Designing a minibinder against the mRNA interferase HigB

Target sequence, bacterial HigB: MRIIKAATIREMAHDHPRAEMALVRWLRISKAARWRHLAEVRTAFRAADEVKVASGRTVVVFNIGGNKNRLIAAIHYNMGKLYVLGFMSHREYSLDRWKESL

Starting binder, 91 residues: SFAEIQAEFNALSAGLYDSLAALGAKGILSEDSPEPRGYASQILELQIKMEEVKEKIEKEGLTEELKKKVEEIEKQAEELIKAFEALLAQQ

Predicted complex (target, then binder):
Amino acid sequence: MRIIKAATIREMAHDHPRAEMALVRWLRISKAARWRHLAEVRTAFRAADEVKVASGRTVVVFNIGGNKNRLIAAIHYNMGKLYVLGFMSHREYSLDRWKESL
Amino acid sequence: SFAEIQAEFNALSAGLYDSLAALGAKGILSEDSPEPRGYASQILELQIKMEEVKEKIEKEGLTEELKKKVEEIEKQAEELIKAFEALLAQQ
């Protein structure tokens, strides 16, 4: 998938230094993949899930570093593009406030 | 070609990750340690640069400036893989 914008990952790693190795793994797999639907995403990231946000759009949520962090992405399967929308702790994710701005 | 650059970047990314994972399995690196200038940071920065240069090639075409950037990234990735191989061989 084409990762857009990859520069955002610098900020994610800066803000969450303990997630760095998990982000290395996530980026290696996702940039090399050509996913056509969620089932293919789940072959690489078993816990990946689709979530509907306030705009009515559906995003994909990845577990990063086991259950410690969540990466929020919009995946355009037909164009092979993955947009990084957010990255947060499991606790912050569970508050559901991130859905309101998407 | 752009496809060849993508394939090479993906191969280098896999090699960098495989080396990092091997160092972690041998206890040379810790997954839970913050490393602001450590090996994980260096690999992640190279991976990000790879994606940024790919984006620029798609927007601008494969200019001579972008060819030089690709070569710099590939050289840095290969040098880091060699450093990891040397560390792994110290067993």
């Amino acid at each position: 998938m084409r990762i857009i914008k990859a520069a955002t990952i610098r900020e994610m790693a800066h803000d969450h230094p303990r997630a760095e190795m998990a982000l290395v793994r996530w980026l290696r797999i996702s940039k090399a993949a050509r996913w056509r639907h969620l089932a293919e995403v789940r072959t690489a990231f078993r816990a990946a899930d689709e979530v509907k946000v306030a705009s009515g759009r559906t995003v994909v949520v990845f577990n990063i570093g086991g259950n410690k962090n969540r990466l929020i992405a919009a995946i355009h399967y037909n164009m092979g593009k993955l947009y990084v929308l957010g990255f947060m702790s499991h606790r912050e994710y569970s508050l559901d406030r991130w859905k309101e701005s998407l | 070609s752009f496809a060849e650059i993508q394939a090479e970047f993906n191969a280098l990314s896999a090699g960098l990750y495989d080396s990092l994972a091997a160092l972690g399995a041998k206890g040379i690196l810790s997954e839970d340690s913050p490393e602001p200038r450590g090996y994980a940071s260096q690999i992640l920065e190279l991976q990000i640069k790879m994606e940024e240069v790919k984006e620029k090639i798609e927007k601008e075409g494969l200019t001579e400036e972008l060819k030089k950037k690709v070569e710099e990234i590939e050289k840095q990735a290969e040098e880091l893989i060699k450093a990891f191989e040397a560390l792994l061989a110290q067993q």

The site lies mainly on HigB's helices. Its nonpolar side chains include Ala6, Ile9, Met21, Val24 and Leu27, and its charged ones include Arg10, Glu20, Arg25, Arg28 and Lys31. Nearby are Arg2, Ile3 and Ile4 in a strand, and Lys5 and Arg34 in loops. The binder meets this surface chiefly with its first and second helices. Every structure and binding outcome here comes from computation, and nothing has been measured. Each variant is made from the running best, initially the starting binder, and compared with it.

1. L20K + E52D is predicted to weaken binding greatly. In the binder's first helix, Lys20 still rests on the target's Met21, but it brings a charge where leucine offered only hydrocarbon. In the second helix, shortening Glu52 to aspartate breaks its salt bridge to the target's Arg10 and leaves it just grazing Ala7. Binder Leu44 and Ile48 also lose some packing. Either edit could be responsible, and neither is kept.

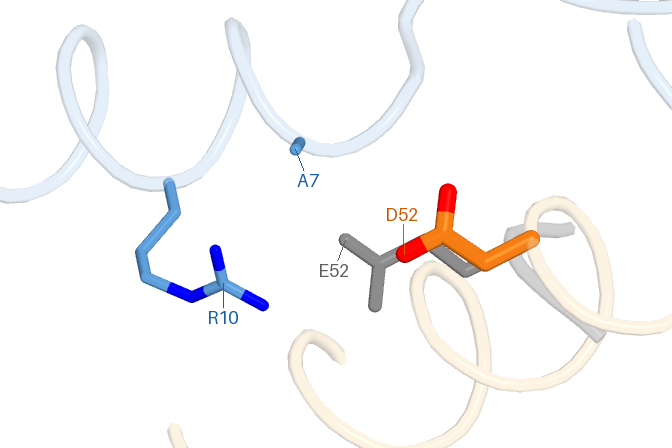
E52D near target Ala7 and Arg10, with the old side chain gray, the new one orange and the target's residues blue. Throughout, dashed lines are the polar contacts of just the one model drawn; the discussion ignores those that don't recur across predictions.

2. L44E scores far below the running best. Leu44, in the binder's second helix, lies against the target's Ile9, Leu23 and Val24. With glutamate there, no reliable pose emerges, so there are no new contacts to read. The likely problem is that burying a carboxylate among nonpolar side chains strips away its water without supplying a charged partner. Leucine stays.

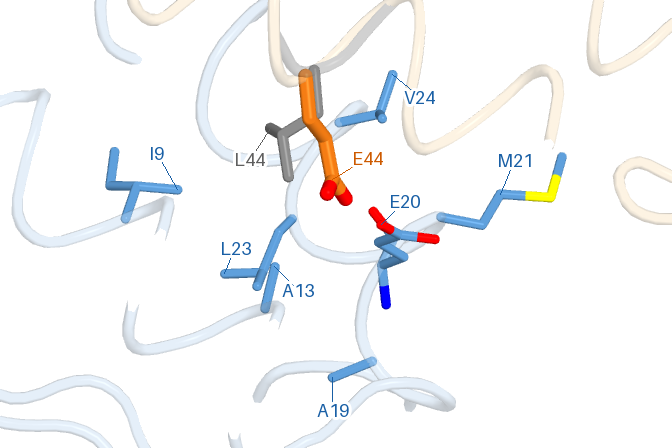
L44E laid onto the earlier design's pose, with target Ile9, Ala13, Ala19, Glu20, Met21, Leu23 and Val24.

3. N10D leaves predicted affinity about the same. Like the asparagine it replaces, Asp10 in the binder's first helix touches the target's Ala32, and it adds a salt bridge to Lys31. However, binder Lys54 now sits near that same lysine. The repulsion may offset the gain, or an exposed ion pair may simply be worth little. The edit is not carried forward.

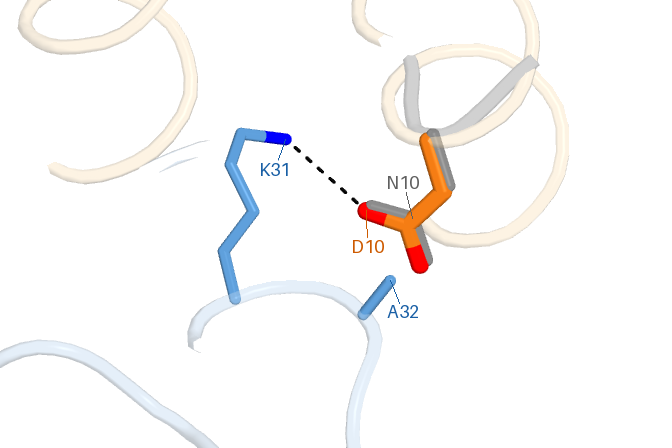
N10D beside target Lys31 and Ala32.

4. K59R makes no appreciable difference to predicted binding. Lys59, in the binder's second helix, is close to the target's like-charged Lys5, whereas arginine holds no lasting contact with the target. Since relieving this apparent repulsion brings no benefit, it is probably weak to begin with. The running best is unchanged.

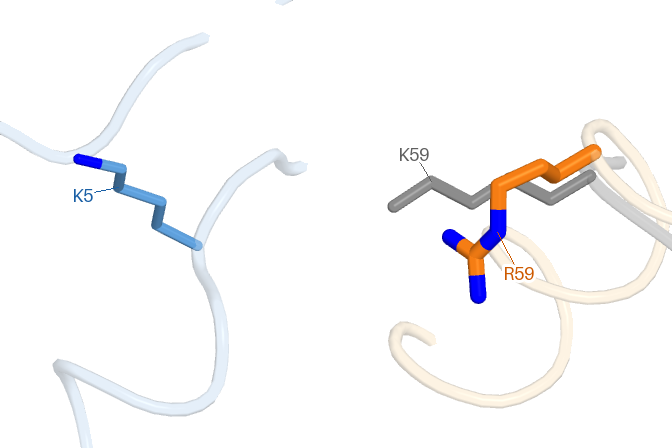
K59R near target Lys5.

5. Q6E + Q47M is predicted to strengthen binding. In the binder's first helix, Gln6 has no consistent partner, but Glu6 forms a salt bridge with the target's Arg34. In the second helix, Met47 gives up glutamine's hydrogen bond to the backbone of target Val24, keeps the packing on Val24 and Leu27, and reaches Arg28. Binder Asn10 gains a hydrogen bond to target Lys31, while Ile43 and Leu44 shed some packing. An acid facing arginine and a flexible nonpolar chain on a hydrophobic patch are both plausible gains, and their shares cannot be separated. This variant becomes the running best.

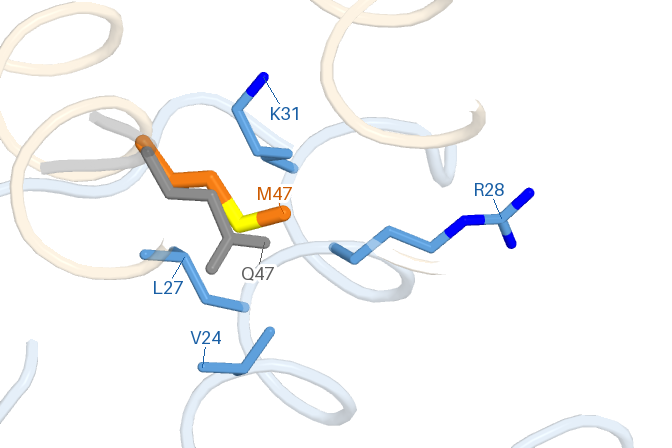
Q47M among target Val24, Leu27, Arg28 and Lys31.

6. With S13R + L29Y, predicted affinity is lower. Ser13, in the binder's first helix, hydrogen-bonds to the target's Lys31. Arginine loses that bond and presses a positive charge against the lysine, while binder Asn10 loses its hold on target Lys31 and Ala32. In the binder's loop, Tyr29 reaches target Met21, which leucine does not steadily touch. Disruption around Lys31 is a reasonable explanation, although the tyrosine cannot be cleared. Both edits are dropped.

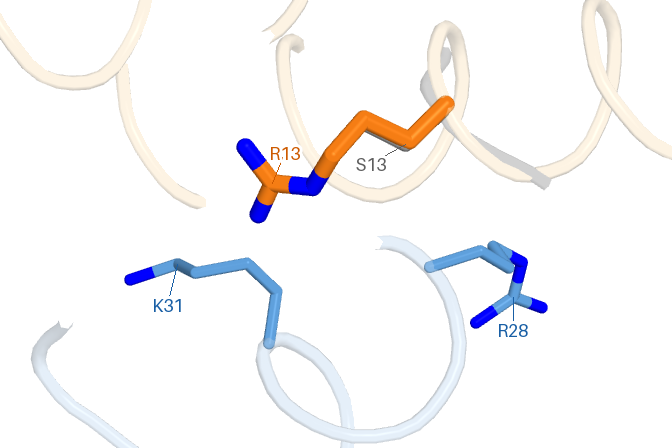
S13R beside target Arg28 and Lys31.

7. I48L + E51D is computed to be strongly unfavorable. Both positions are in the binder's second helix. Ile48 fits against the target's Ala6, Ile9 and Arg10; leucine, which branches farther from the backbone, trades Ile9 for Ala7. Asp51 retains glutamate's salt bridge to target Lys31 but no longer reaches Ile3 or Ala6. Binder Asn10 and Ser13 also lose their hydrogen bonds to Lys31, though Met47 gains a backbone one. The result suggests that shape and reach matter even when chemical character is conserved. Neither edit is adopted.

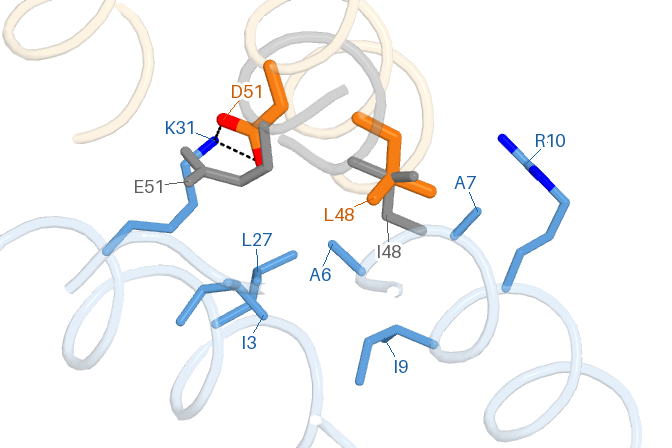
I48L + E51D with target Ile3, Ala6, Ala7, Ile9, Arg10, Leu27 and Lys31.

8. L29F + E55D scores about level with the running best. Phe29 in the binder's loop makes a new contact with the target's Met21, as tyrosine does in variant 6. In the second helix, Asp55 exchanges glutamate's packing on target Ile4 for a salt bridge to Arg2. These contacts look attractive, but they may be too peripheral to matter, or the edits may cancel. The running best stands.

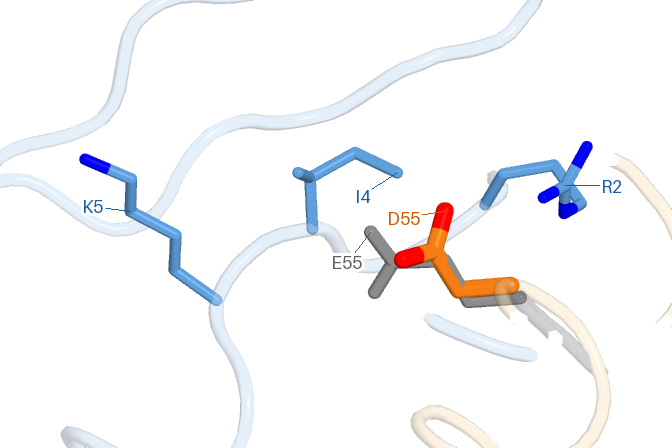
E55D near target Arg2, Ile4 and Lys5.

9. S13Q + A40V is predicted to weaken binding. Binder Gln13 preserves serine's hydrogen bond to the target's Lys31 and adds packing against it. In the second helix, Val40 touches target Met21 as well as alanine's partner, Glu20. Elsewhere, binder Asn10 slips off target Ala32, Tyr17 leaves Arg25, and Lys54 approaches Lys31. The larger side chains may nudge the helices out of their fit. Both replacements of Ser13 appear in lower-scoring variants, but each has a companion edit. This pair is discarded.

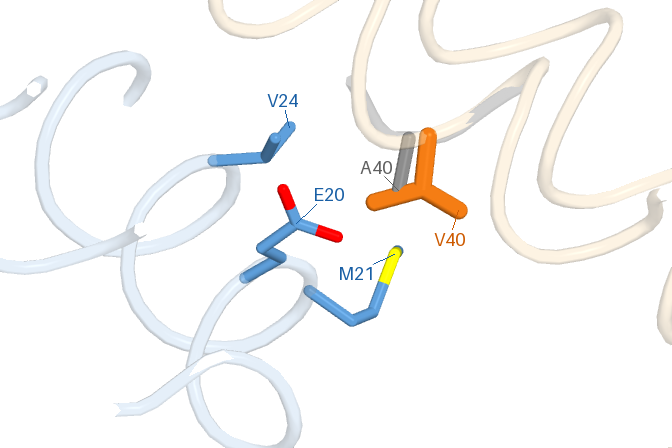
A40V beside target Glu20, Met21 and Val24.

10. For N10Q + K54A, predicted affinity is essentially unchanged. Binder Gln10 keeps asparagine's contact with the target's Ala32, and its longer chain hydrogen-bonds to Arg28 and to the backbone of Lys31. In the second helix, Ala54 touches target Arg2, where lysine has no regular contact. Together with variant 3, this suggests that position 10 accepts several polar side chains without a clear preference. Neither edit is retained.

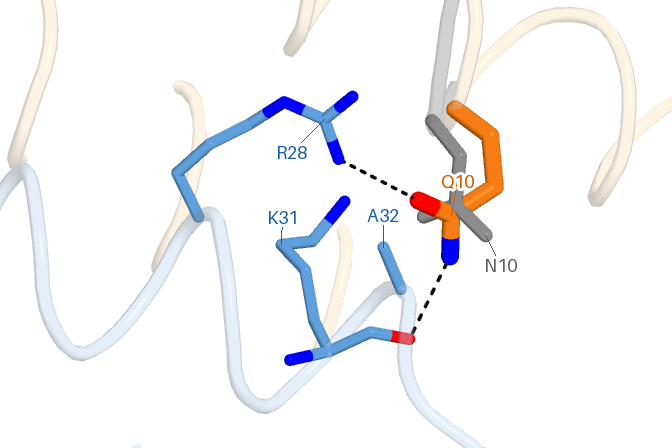
N10Q with target Arg28, Lys31 and Ala32.

11. E45Q + M50L scores well below the running best, by a large margin. In the binder's second helix, Gln45 still touches and hydrogen-bonds to the target's Arg10, but the salt bridge made by glutamate is gone. Met50 only brushes target Lys31, and leucine there makes no sustained contact. Binder Asn10 and Ala40 also lose packing on target Ala32 and Glu20, respectively. Removing the charge opposite Arg10 is the more obvious suspect, though Leu50 could alter the binder's own packing. Both edits are set aside.

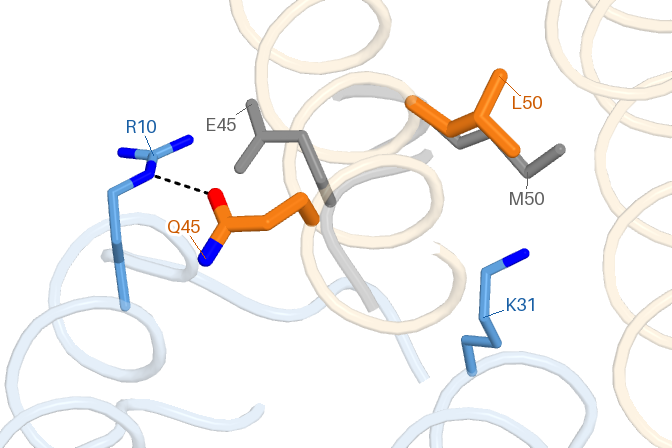
E45Q + M50L with target Arg10 and Lys31.

12. P36F is computed to be favorable. Pro36, in the binder's second helix, has no stable contact with the target, while phenylalanine settles against Met21. An aromatic face suits methionine's polarizable, nonpolar side chain. Binder Tyr17 now joins it on Met21, Asp18 forms a salt bridge with target Arg28, and Ile48 reaches Ala7, although Glu52 loses its bridge to Arg10 and Phe2 leaves Arg2. This edit alone earns the gain. Because Phe29 also reaches Met21 without a net benefit in variant 8, the ring's placement or the accompanying adjustments probably matter. The variant becomes the running best.

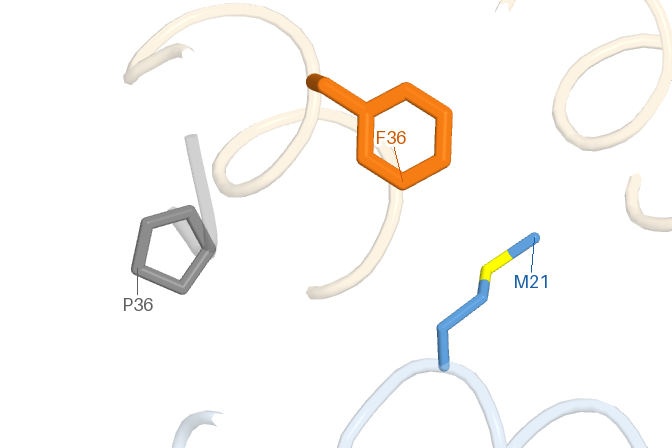
P36F beside target Met21, with the old binder laid onto the new pose.

13. E45D has little effect on predicted binding. The shorter binder side chain maintains the salt bridge to the target's Arg10, though nearby Ile48 loses contact with target Ile9. Read alongside variant 11, this suggests that charge matters more than length at position 45. Glutamate remains.

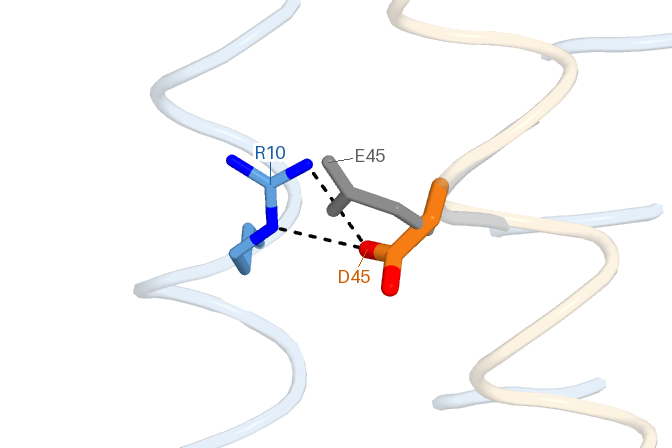
E45D facing target Arg10.

14. With E51I, predicted affinity holds about steady. Binder Ile51 cannot make glutamate's salt bridge to the target's Lys31, but it keeps the packing on Ile3, Ala6 and Lys31 and adds Leu27. Binder Met47 also reaches Lys31, while Asn10 and Asp18 lose their polar links to the target. Added nonpolar contact may compensate for those losses. Aspartate in variant 7 keeps the bridge and loses packing, so packing may be the more important job here. The edit is not kept.

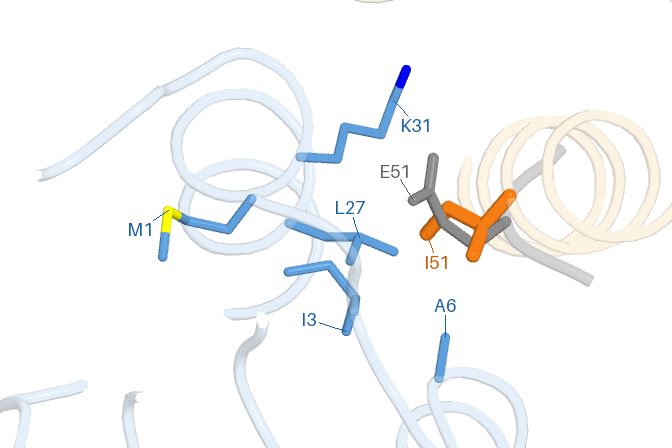
E51I among target Met1, Ile3, Ala6, Leu27 and Lys31.

15. S41K scores roughly the same as the running best. Ser41, in the binder's second helix, hydrogen-bonds to the target's Glu20. Lysine lies against that glutamate without forming the salt bridge their charges might suggest, and neighboring contacts reshuffle. The serine's hydrogen bond appears replaceable, but with no gain the serine stays.

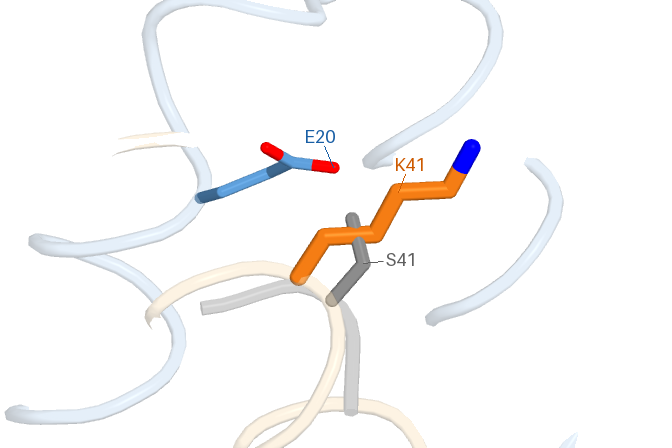
S41K next to target Glu20.

16. E6D is computed to be about neutral. Aspartate in the binder's first helix preserves the salt bridge to the target's Arg34, while binder Lys54 moves near the like-charged target Lys31. Either acid seems able to reach the flexible arginine, and glutamate is retained.

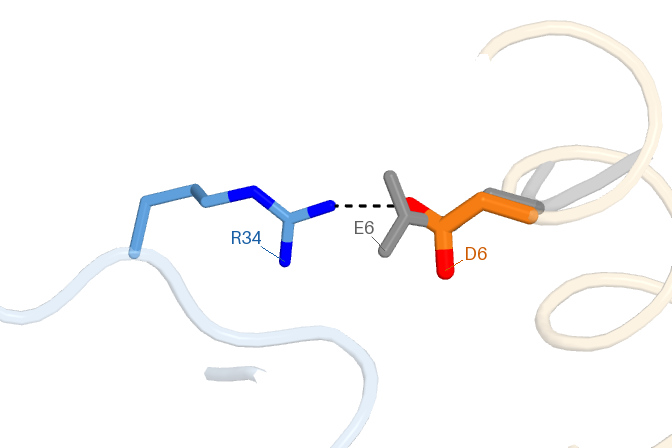
E6D facing target Arg34.

The overall best is variant 12, which carries Q6E + P36F + Q47M. Its predicted affinity is far higher than the starting binder's, and its interface is modelled with confidence.

Final binder: SFAEIEAEFNALSAGLYDSLAALGAKGILSEDSPEFRGYASQILELMIKMEEVKEKIEKEGLTEELKKKVEEIEKQAEELIKAFEALLAQQ

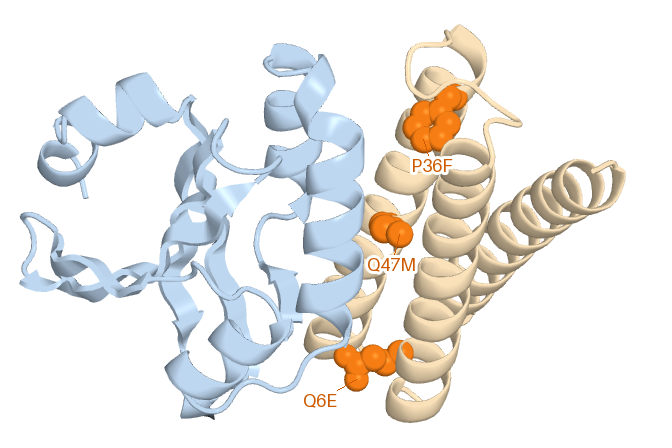
The whole final complex, with the target pale blue, the binder pale orange and the side chains that differ from the start as orange spheres.

The predictions favor a binder that covers HigB's hydrophobic surface with well-fitted nonpolar side chains. Binder Leu44 on target Ile9 and Val24 has the clearest support, with Ile48 on Ala6 and Ile9 and Met47 on Leu27 and Arg28 beside it. They also favor an aromatic ring at binder position 36, joining Tyr17 and Leu20 around target Met21. Position 51 appears to need a side chain that reaches target Ile3 and Ala6, and either glutamate or isoleucine serves.

Around that core, the predictions favor acids at binder positions 45 and 6, facing target Arg10 and Arg34, with either length tolerated. Small side chains at binder positions 13 and 40 are the safer choice, while positions 10, 41 and 59 allow some latitude. Above all, avoid burying an acid at position 44. On the less direct evidence of paired edits, also avoid a charge at position 20, arginine at 13, loss of the charge at 45, and reshaping 48 while shortening 51. An extra salt bridge or hydrogen bond at the rim does not by itself assure higher predicted affinity.